Q: The target is small ribosomal subunit protein eS4 from Halobacterium salinarum: MTNHQKRLSVPKSWPVERKTETFTAKAGAGPHGESGVPLVVVLRDVLEYVDDTSEAQYAINTDGVLVNGDSVGDVNRPIGMFDILAFPDRDEYYRVFPDEGGRLGLTEIDADAAGSKLNKVTDKTTVSGGRTQLNFHDGSNLALDEDAYAGGDSVVVDTDTNEIVAHFQYEEGALVTAVAGQHAGDIGEIAEINVQPGSASNTVRVDDENGGFETIAEYVVVIDENFVEEDDE

The starting design is a 76-residue minibinder: MMSEKTEKYFERILRRLRRKAEKDEDYKKLLKIFYEARKTGDLSELEKAKEELKKKGGRKWIWAYILLQYLKYAQQ

Where do they meet?

A: Binder helices 1 and 4, with part of helix 3 and a loop, cover a site where hydrophobic residues such as V165, L175 and I187 lie among acidic ones, including D112, E189 and E225. Here, residues numbered above 100 are the target's, and the rest are the binder's. Every structure, and every rise, fall or tie in binding, is computed rather than measured.

Q: T6 hydrogen-bonds to the V165 backbone, G58 grazes E209, and W63 rests on V228. Would T6Y+G58Y+W63L leave binding unaffected?

A: No, predicted binding drops, so the starting design stays. Y6 reaches the H167 backbone, but L63 leaves V228, and R59, next to Y58, loses G185 and I187. Those losses may outweigh the new bond.

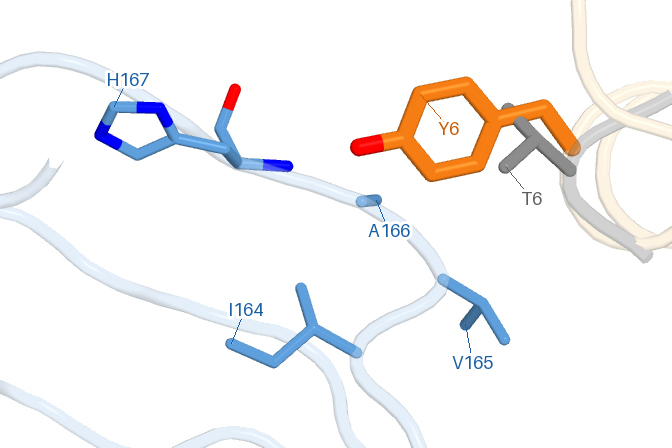
T6Y beside V165, A166 and H167, with the old side chain gray, the new one orange and target residues blue. The close-ups each come from a single predicted structure, whose polar contacts are dashed; the text follows the consensus of the predictions, so the two can differ.

Q: Y9 nestles against V156, V165 and A166 and bonds to D224, R16 pairs with E225, and I62 touches L175, I187 and V228. Gain, loss or no change from Y9E+R16L+I62L?

A: A large predicted loss, with no reliable placement of the binder. Trading an aromatic ring for a carboxylate while removing a positive charge probably suits this acidic site poorly.

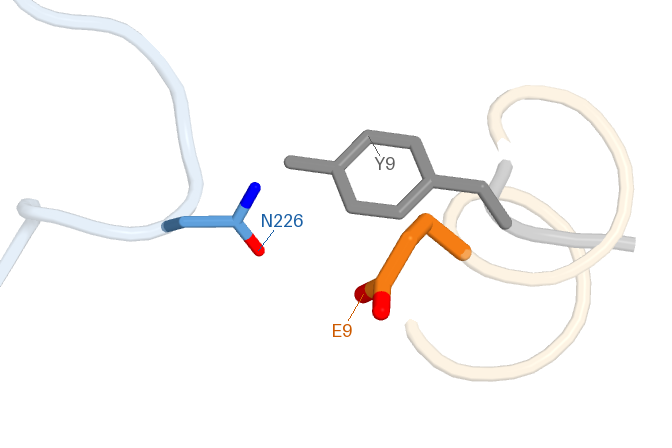
Y9E near target N226, with the old binder laid onto the new pose.

Q: R16 and K54 form salt bridges with E225 and E189 respectively, and Y73 bonds to the H167 backbone. If the design acquires R16Y+K54R+Y73L, which way does binding move?

A: Downward, the prediction says. R54 keeps the E189 bridge, but Y16 cannot replace the one to E225, and L73 has no hydroxyl to offer H167. Either loss could be responsible.

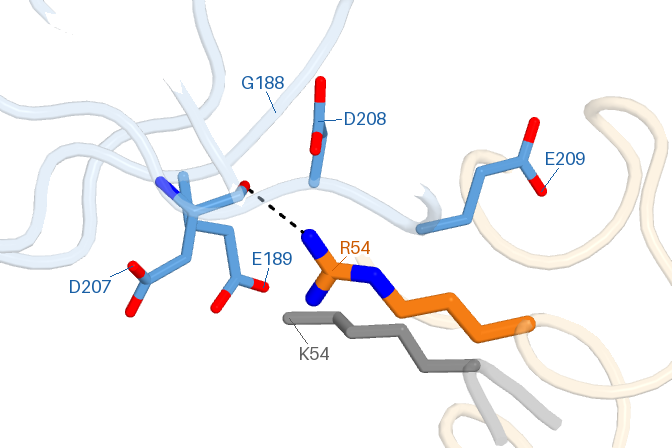
K54R beside target E189, D207 and D208.

Q: Y9 fills its niche by V165, while helix 3 places both K50 and the like-charged E51 near E189. With Y9S+K50Y+E51R, does the binder hold on any differently?

A: Yes, its predicted hold is far weaker, and its position becomes uncertain. Any relief from reversing the charge at 51 seems overwhelmed by losing the Y9 ring, the K50 salt bridge, or both.

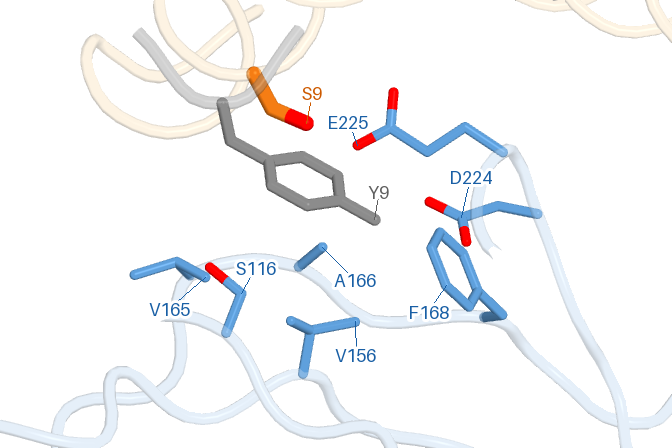
Y9S among target S116, V156, V165 and D224.

Q: I13 and I66 both lean on E225, and K50 pairs with E189. Is binding unaffected by I13N+K50H+I66K?

A: No, it is predicted to fall. The binder repositions, with N13 against N226 and K66 against D224 and E225. Neither H50 nor K54 bridges to E189, a plausible cause.

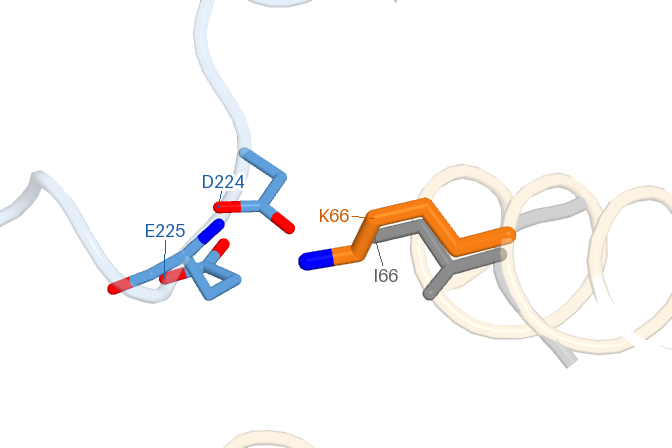
I66K near target D224 and E225, with the old binder laid onto the new pose.

Q: I13 touches E225, Y65 bonds to the G173 and L175 backbones, and Y73 to that of H167. Gain, loss or no change from I13V+Y65A+Y73E?

A: Essentially no predicted change, so the starting design remains the best design so far. The binder settles differently, with all three new residues making only glancing contact. New links from R16 to N226 and E230 may compensate, or the substitutions may offset one another.

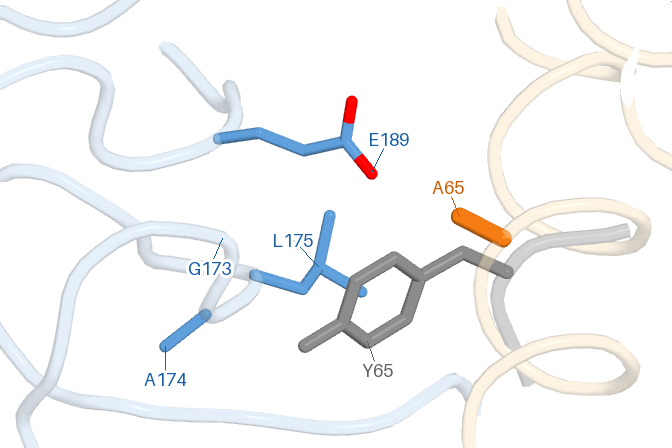
Y65A beside target G173, A174, L175 and E189.

Q: Y65, on helix 4, also lies against A174, L175 and E189. Which way would Y65M alone move binding?

A: Upward in the prediction, and this variant becomes the best design so far. M65 keeps contact with L175 and E189 without the backbone bonds. A flexible side chain may fit here more easily than a bulky ring.

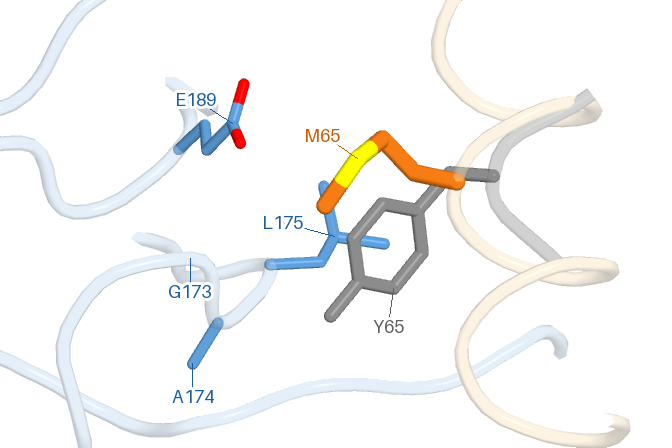
Y65M beside target G173, A174, L175 and E189.

Q: I13 meets E225, K20 skims E230, and Q69 touches F168 while bonding to the L175 and I223 backbones. Does I13V+K20L+Q69R change the hold?

A: Yes, the modelled hold improves, and all three carry forward. V13 keeps E225, L20 settles against E230, and R69 retains F168 and I223. Arginine may suit the nearby acidic residues, though this variant cannot apportion credit.

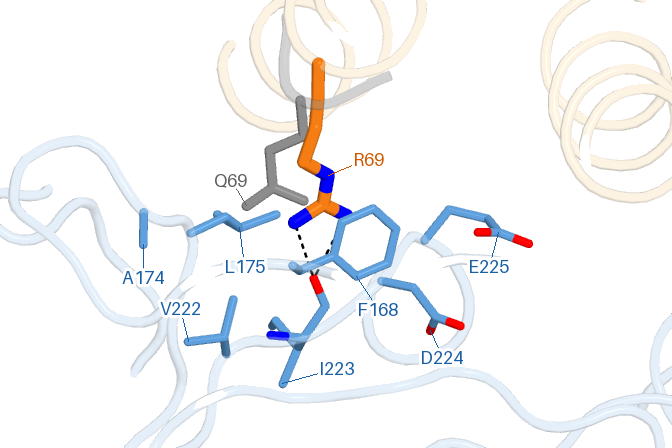
Q69R among target F168, L175, I223 and D224.

Q: W61 spreads across G188, E189 and D208 and hydrogen-bonds to E209. Is it true that W61G leaves binding unaffected?

A: No, computed binding drops. Glycine makes no lasting contact, and K54 also loses its packing against D208 and E209. The broad indole probably supports this patch, and glycine may loosen helix 4 too.

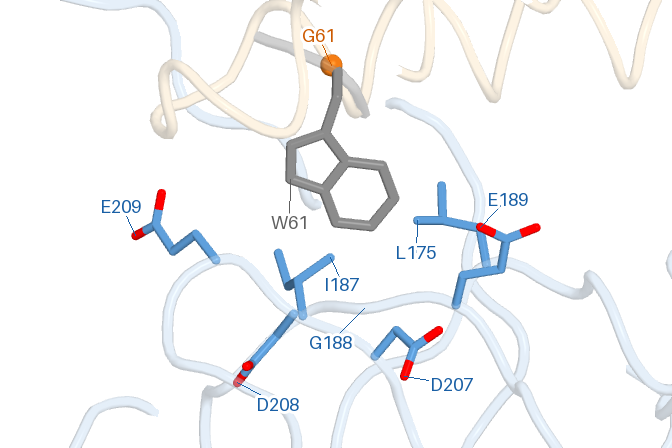
W61G beside target G188, E189, D208 and E209.

Q: W63 now touches E225, M65 meets L175 and E189, and R69 holds F168 and I223. Gain, loss or no change from W63F+M65Y+R69Q?

A: A large computed loss. F63 lies on V228, Y65 regains the L175 backbone bond, and Q69 hardly reaches F168. Restoring the tyrosine probably contributes, since methionine alone outperforms it.

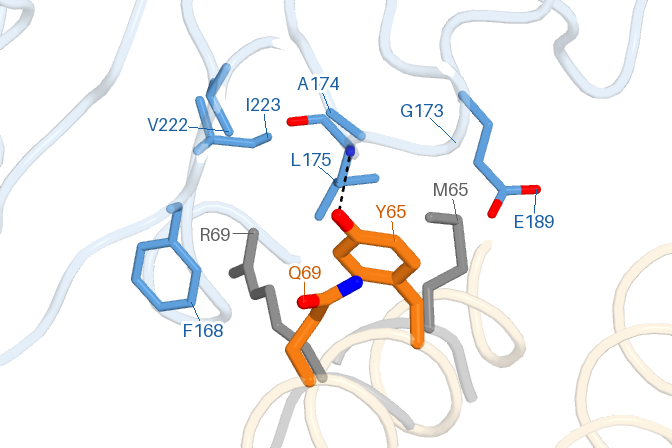
M65Y+R69Q near target F168, A174, L175 and I223.

Q: K5 touches E163, I62 sits among L175, I187 and V228, and R69 bonds to I223. Where would K5H+I62M+R69V take binding?

A: Downward, by prediction. H5 bonds to E163 and M62 keeps the same hydrophobic partners, but valine's side chain cannot bond to I223. That may matter, as may T6 losing its bond to V165.

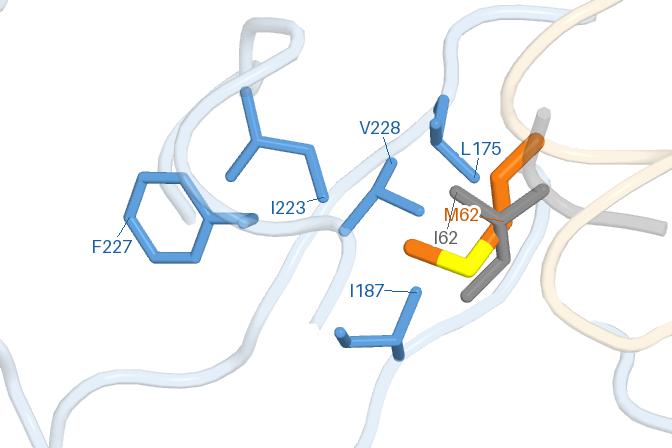
I62M among target L175, I187 and V228.

Q: With only R69Q, changing the residue that meets F168 and I223, does the binder hold on differently?

A: Yes, it is predicted to lose hold. Q69 keeps both contacts, so they do not explain the drop. Arginine's charge near D224 and E225 may be the advantage, although the distant bridge from R19 to D110 also disappears.

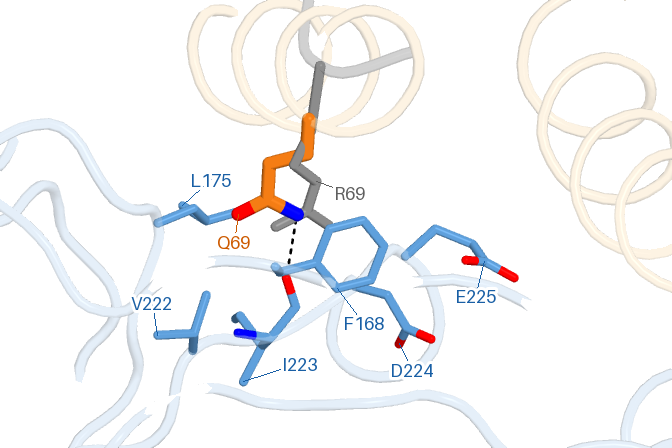
R69Q among target F168, I223, D224 and E225.

Q: K50 forms a salt bridge with E189. Would K50Y alone leave binding as it is?

A: No, predicted binding falls sharply, and no dependable pose emerges. Tyrosine cannot replace the charge pair, which suggests that this lysine helps anchor helix 3.

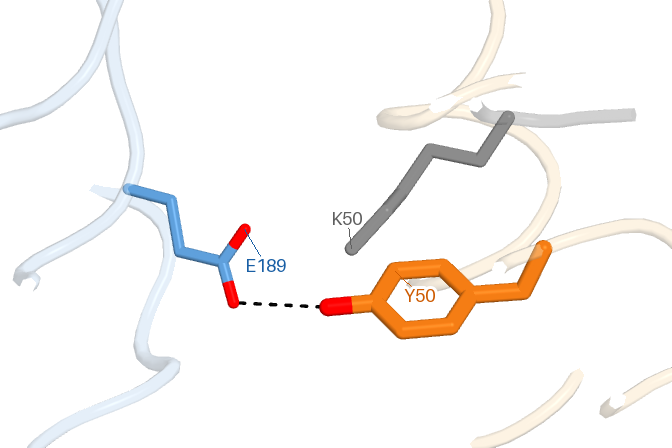
K50Y beside target E189.

Q: W61 bonds to E209, I62 covers L175, I187 and V228, and I66 touches L175 and E225. Gain, loss or no change from W61Q+I62M+I66R?

A: A large predicted loss. The binder moves: R66 reaches F168, I223 and D224, but Q61 disengages and M62 leaves I187 and V228. Extra positive charge apparently cannot replace this hydrophobic face of helix 4.

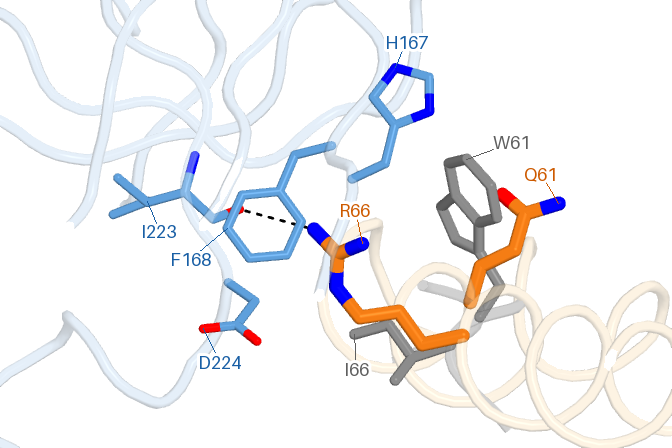
I66R and W61Q with target F168, I223 and D224, the old binder laid onto the new pose.

Q: K5 touches E163, T6 bonds to V165, and T40 on helix 2 has no regular target partner. If the best design so far acquires K5F+T6S+T40N, which way does binding go?

A: Steeply downward in the prediction. F5 reaches F168 and S6 still bonds to V165, but R16 and K54 lose contacts. New interactions at the binder's N-terminus may pull the rest out of alignment.

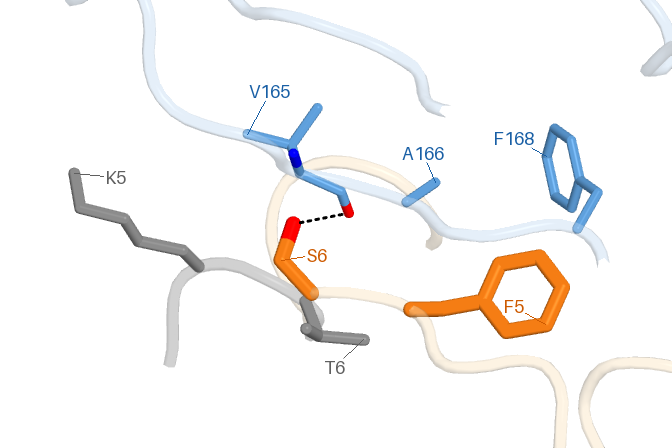
K5F+T6S near target V165, A166 and F168, with the old binder laid onto the new pose.

Q: R59, in the loop before helix 4, bonds to the G185 backbone and lies along I187. Does R59L alter the hold?

A: Yes, the predicted hold is much weaker, with no trustworthy pose to inspect. Leucine offers neither a side-chain hydrogen bond nor a positive charge, and this loop position probably needs one or both.

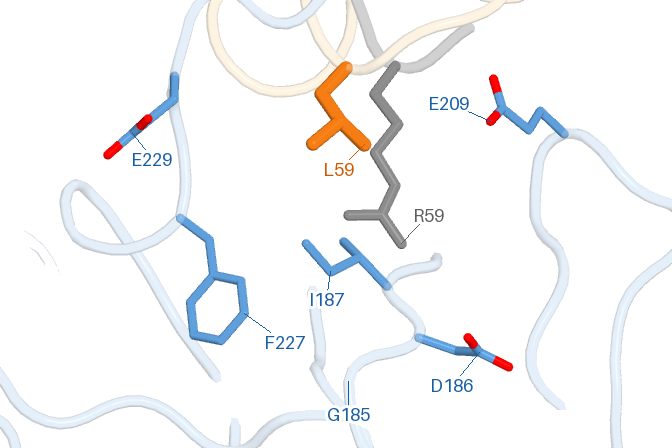
R59L near target G185, I187 and E209.

Q: Y73 rests on A166 and F168 and bonds to the H167 backbone. Is binding unaffected by Y73M?

A: Yes, essentially unaffected in the prediction, and Y73 stays. M73 only brushes H167 and F168, so the tyrosine's hydrogen bond appears dispensable.

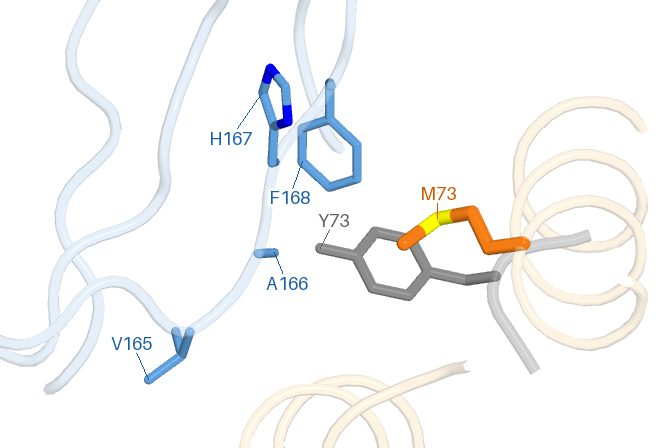
Y73M beside target A166, H167 and F168.

Q: K5 touches E163, Y35 on helix 2 has no stable target contact, and M65 meets L175 and E189. Gain, loss or no change from K5A+Y35E+M65A?

A: A predicted gain, and all three carry forward. Both alanines only graze the target and E35 stays unengaged, while Y9 adds packing against E225 and R16 bonds to N226. Smaller side chains may let the helices seat better, but no substitution is isolated.

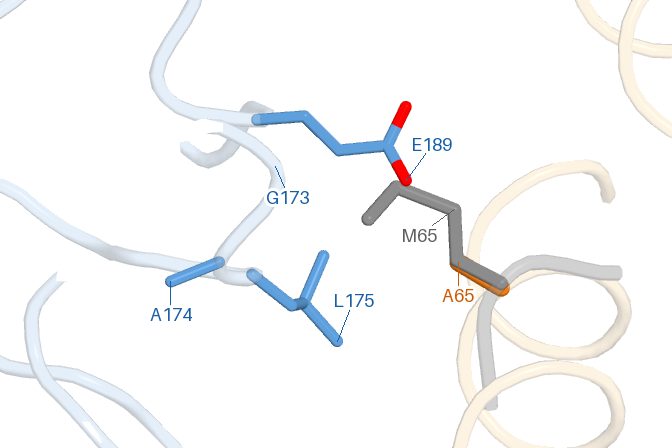
M65A beside target G173, A174, L175 and E189.

Q: Y73 still contacts A166, H167 and F168. Which way would Y73E move binding?

A: Downward, as modelled. E73 finds no steady partner. Since methionine is tolerated, the likely problem is a negative charge beside nonpolar residues on an acidic target. In the earlier tie involving Y73E, the accompanying substitutions may mask that cost.

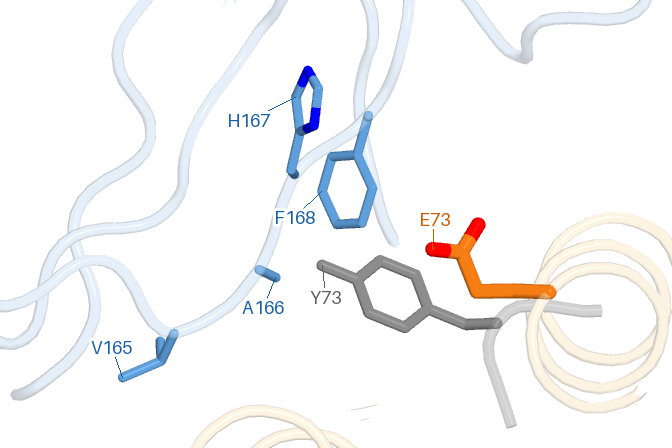
Y73E beside target A166, H167 and F168.

Q: Which design is best overall?

A: The one carrying K5A+I13V+K20L+Y35E+Y65A+Q69R, predicted to bind far better than the start: MMSEATEKYFERVLRRLRRLAEKDEDYKKLLKIFEEARKTGDLSELEKAKEELKKKGGRKWIWAAILLRYLKYAQQ

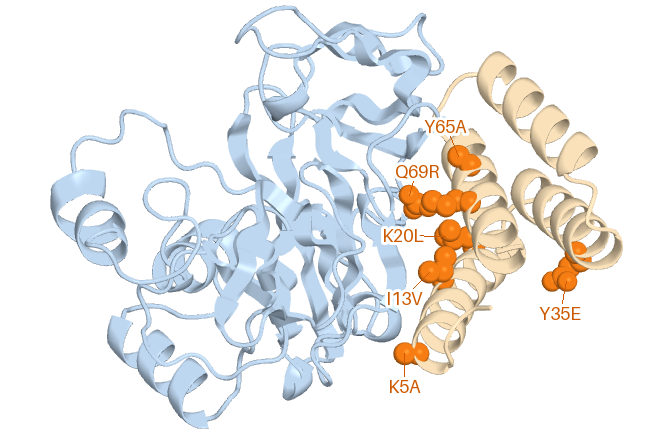
The final complex, with the target pale blue, the binder pale orange and side chains that differ from the start as orange spheres.

Q: What does this target want from a binder?

A: The predictions favor well-placed positive charges around a hydrophobic center. Single substitutions support lysine at 50 facing E189, arginine at 59 by G185, arginine at 69 by F168 and I223, and a broad tryptophan at 61 reaching E209. Contacts and combined substitutions suggest, less firmly, an aromatic ring at 9, arginine at 16, and hydrophobic side chains at 62, 63 and 66.

They also favor methionine or alanine over tyrosine at 65, despite the hydrogen bonds given up, and accept tyrosine or methionine at 73. They disfavor glutamate at 73, stripping the hydrophobic face of helix 4, and replacing the positive residues at 50, 59 or 69 with neutral ones.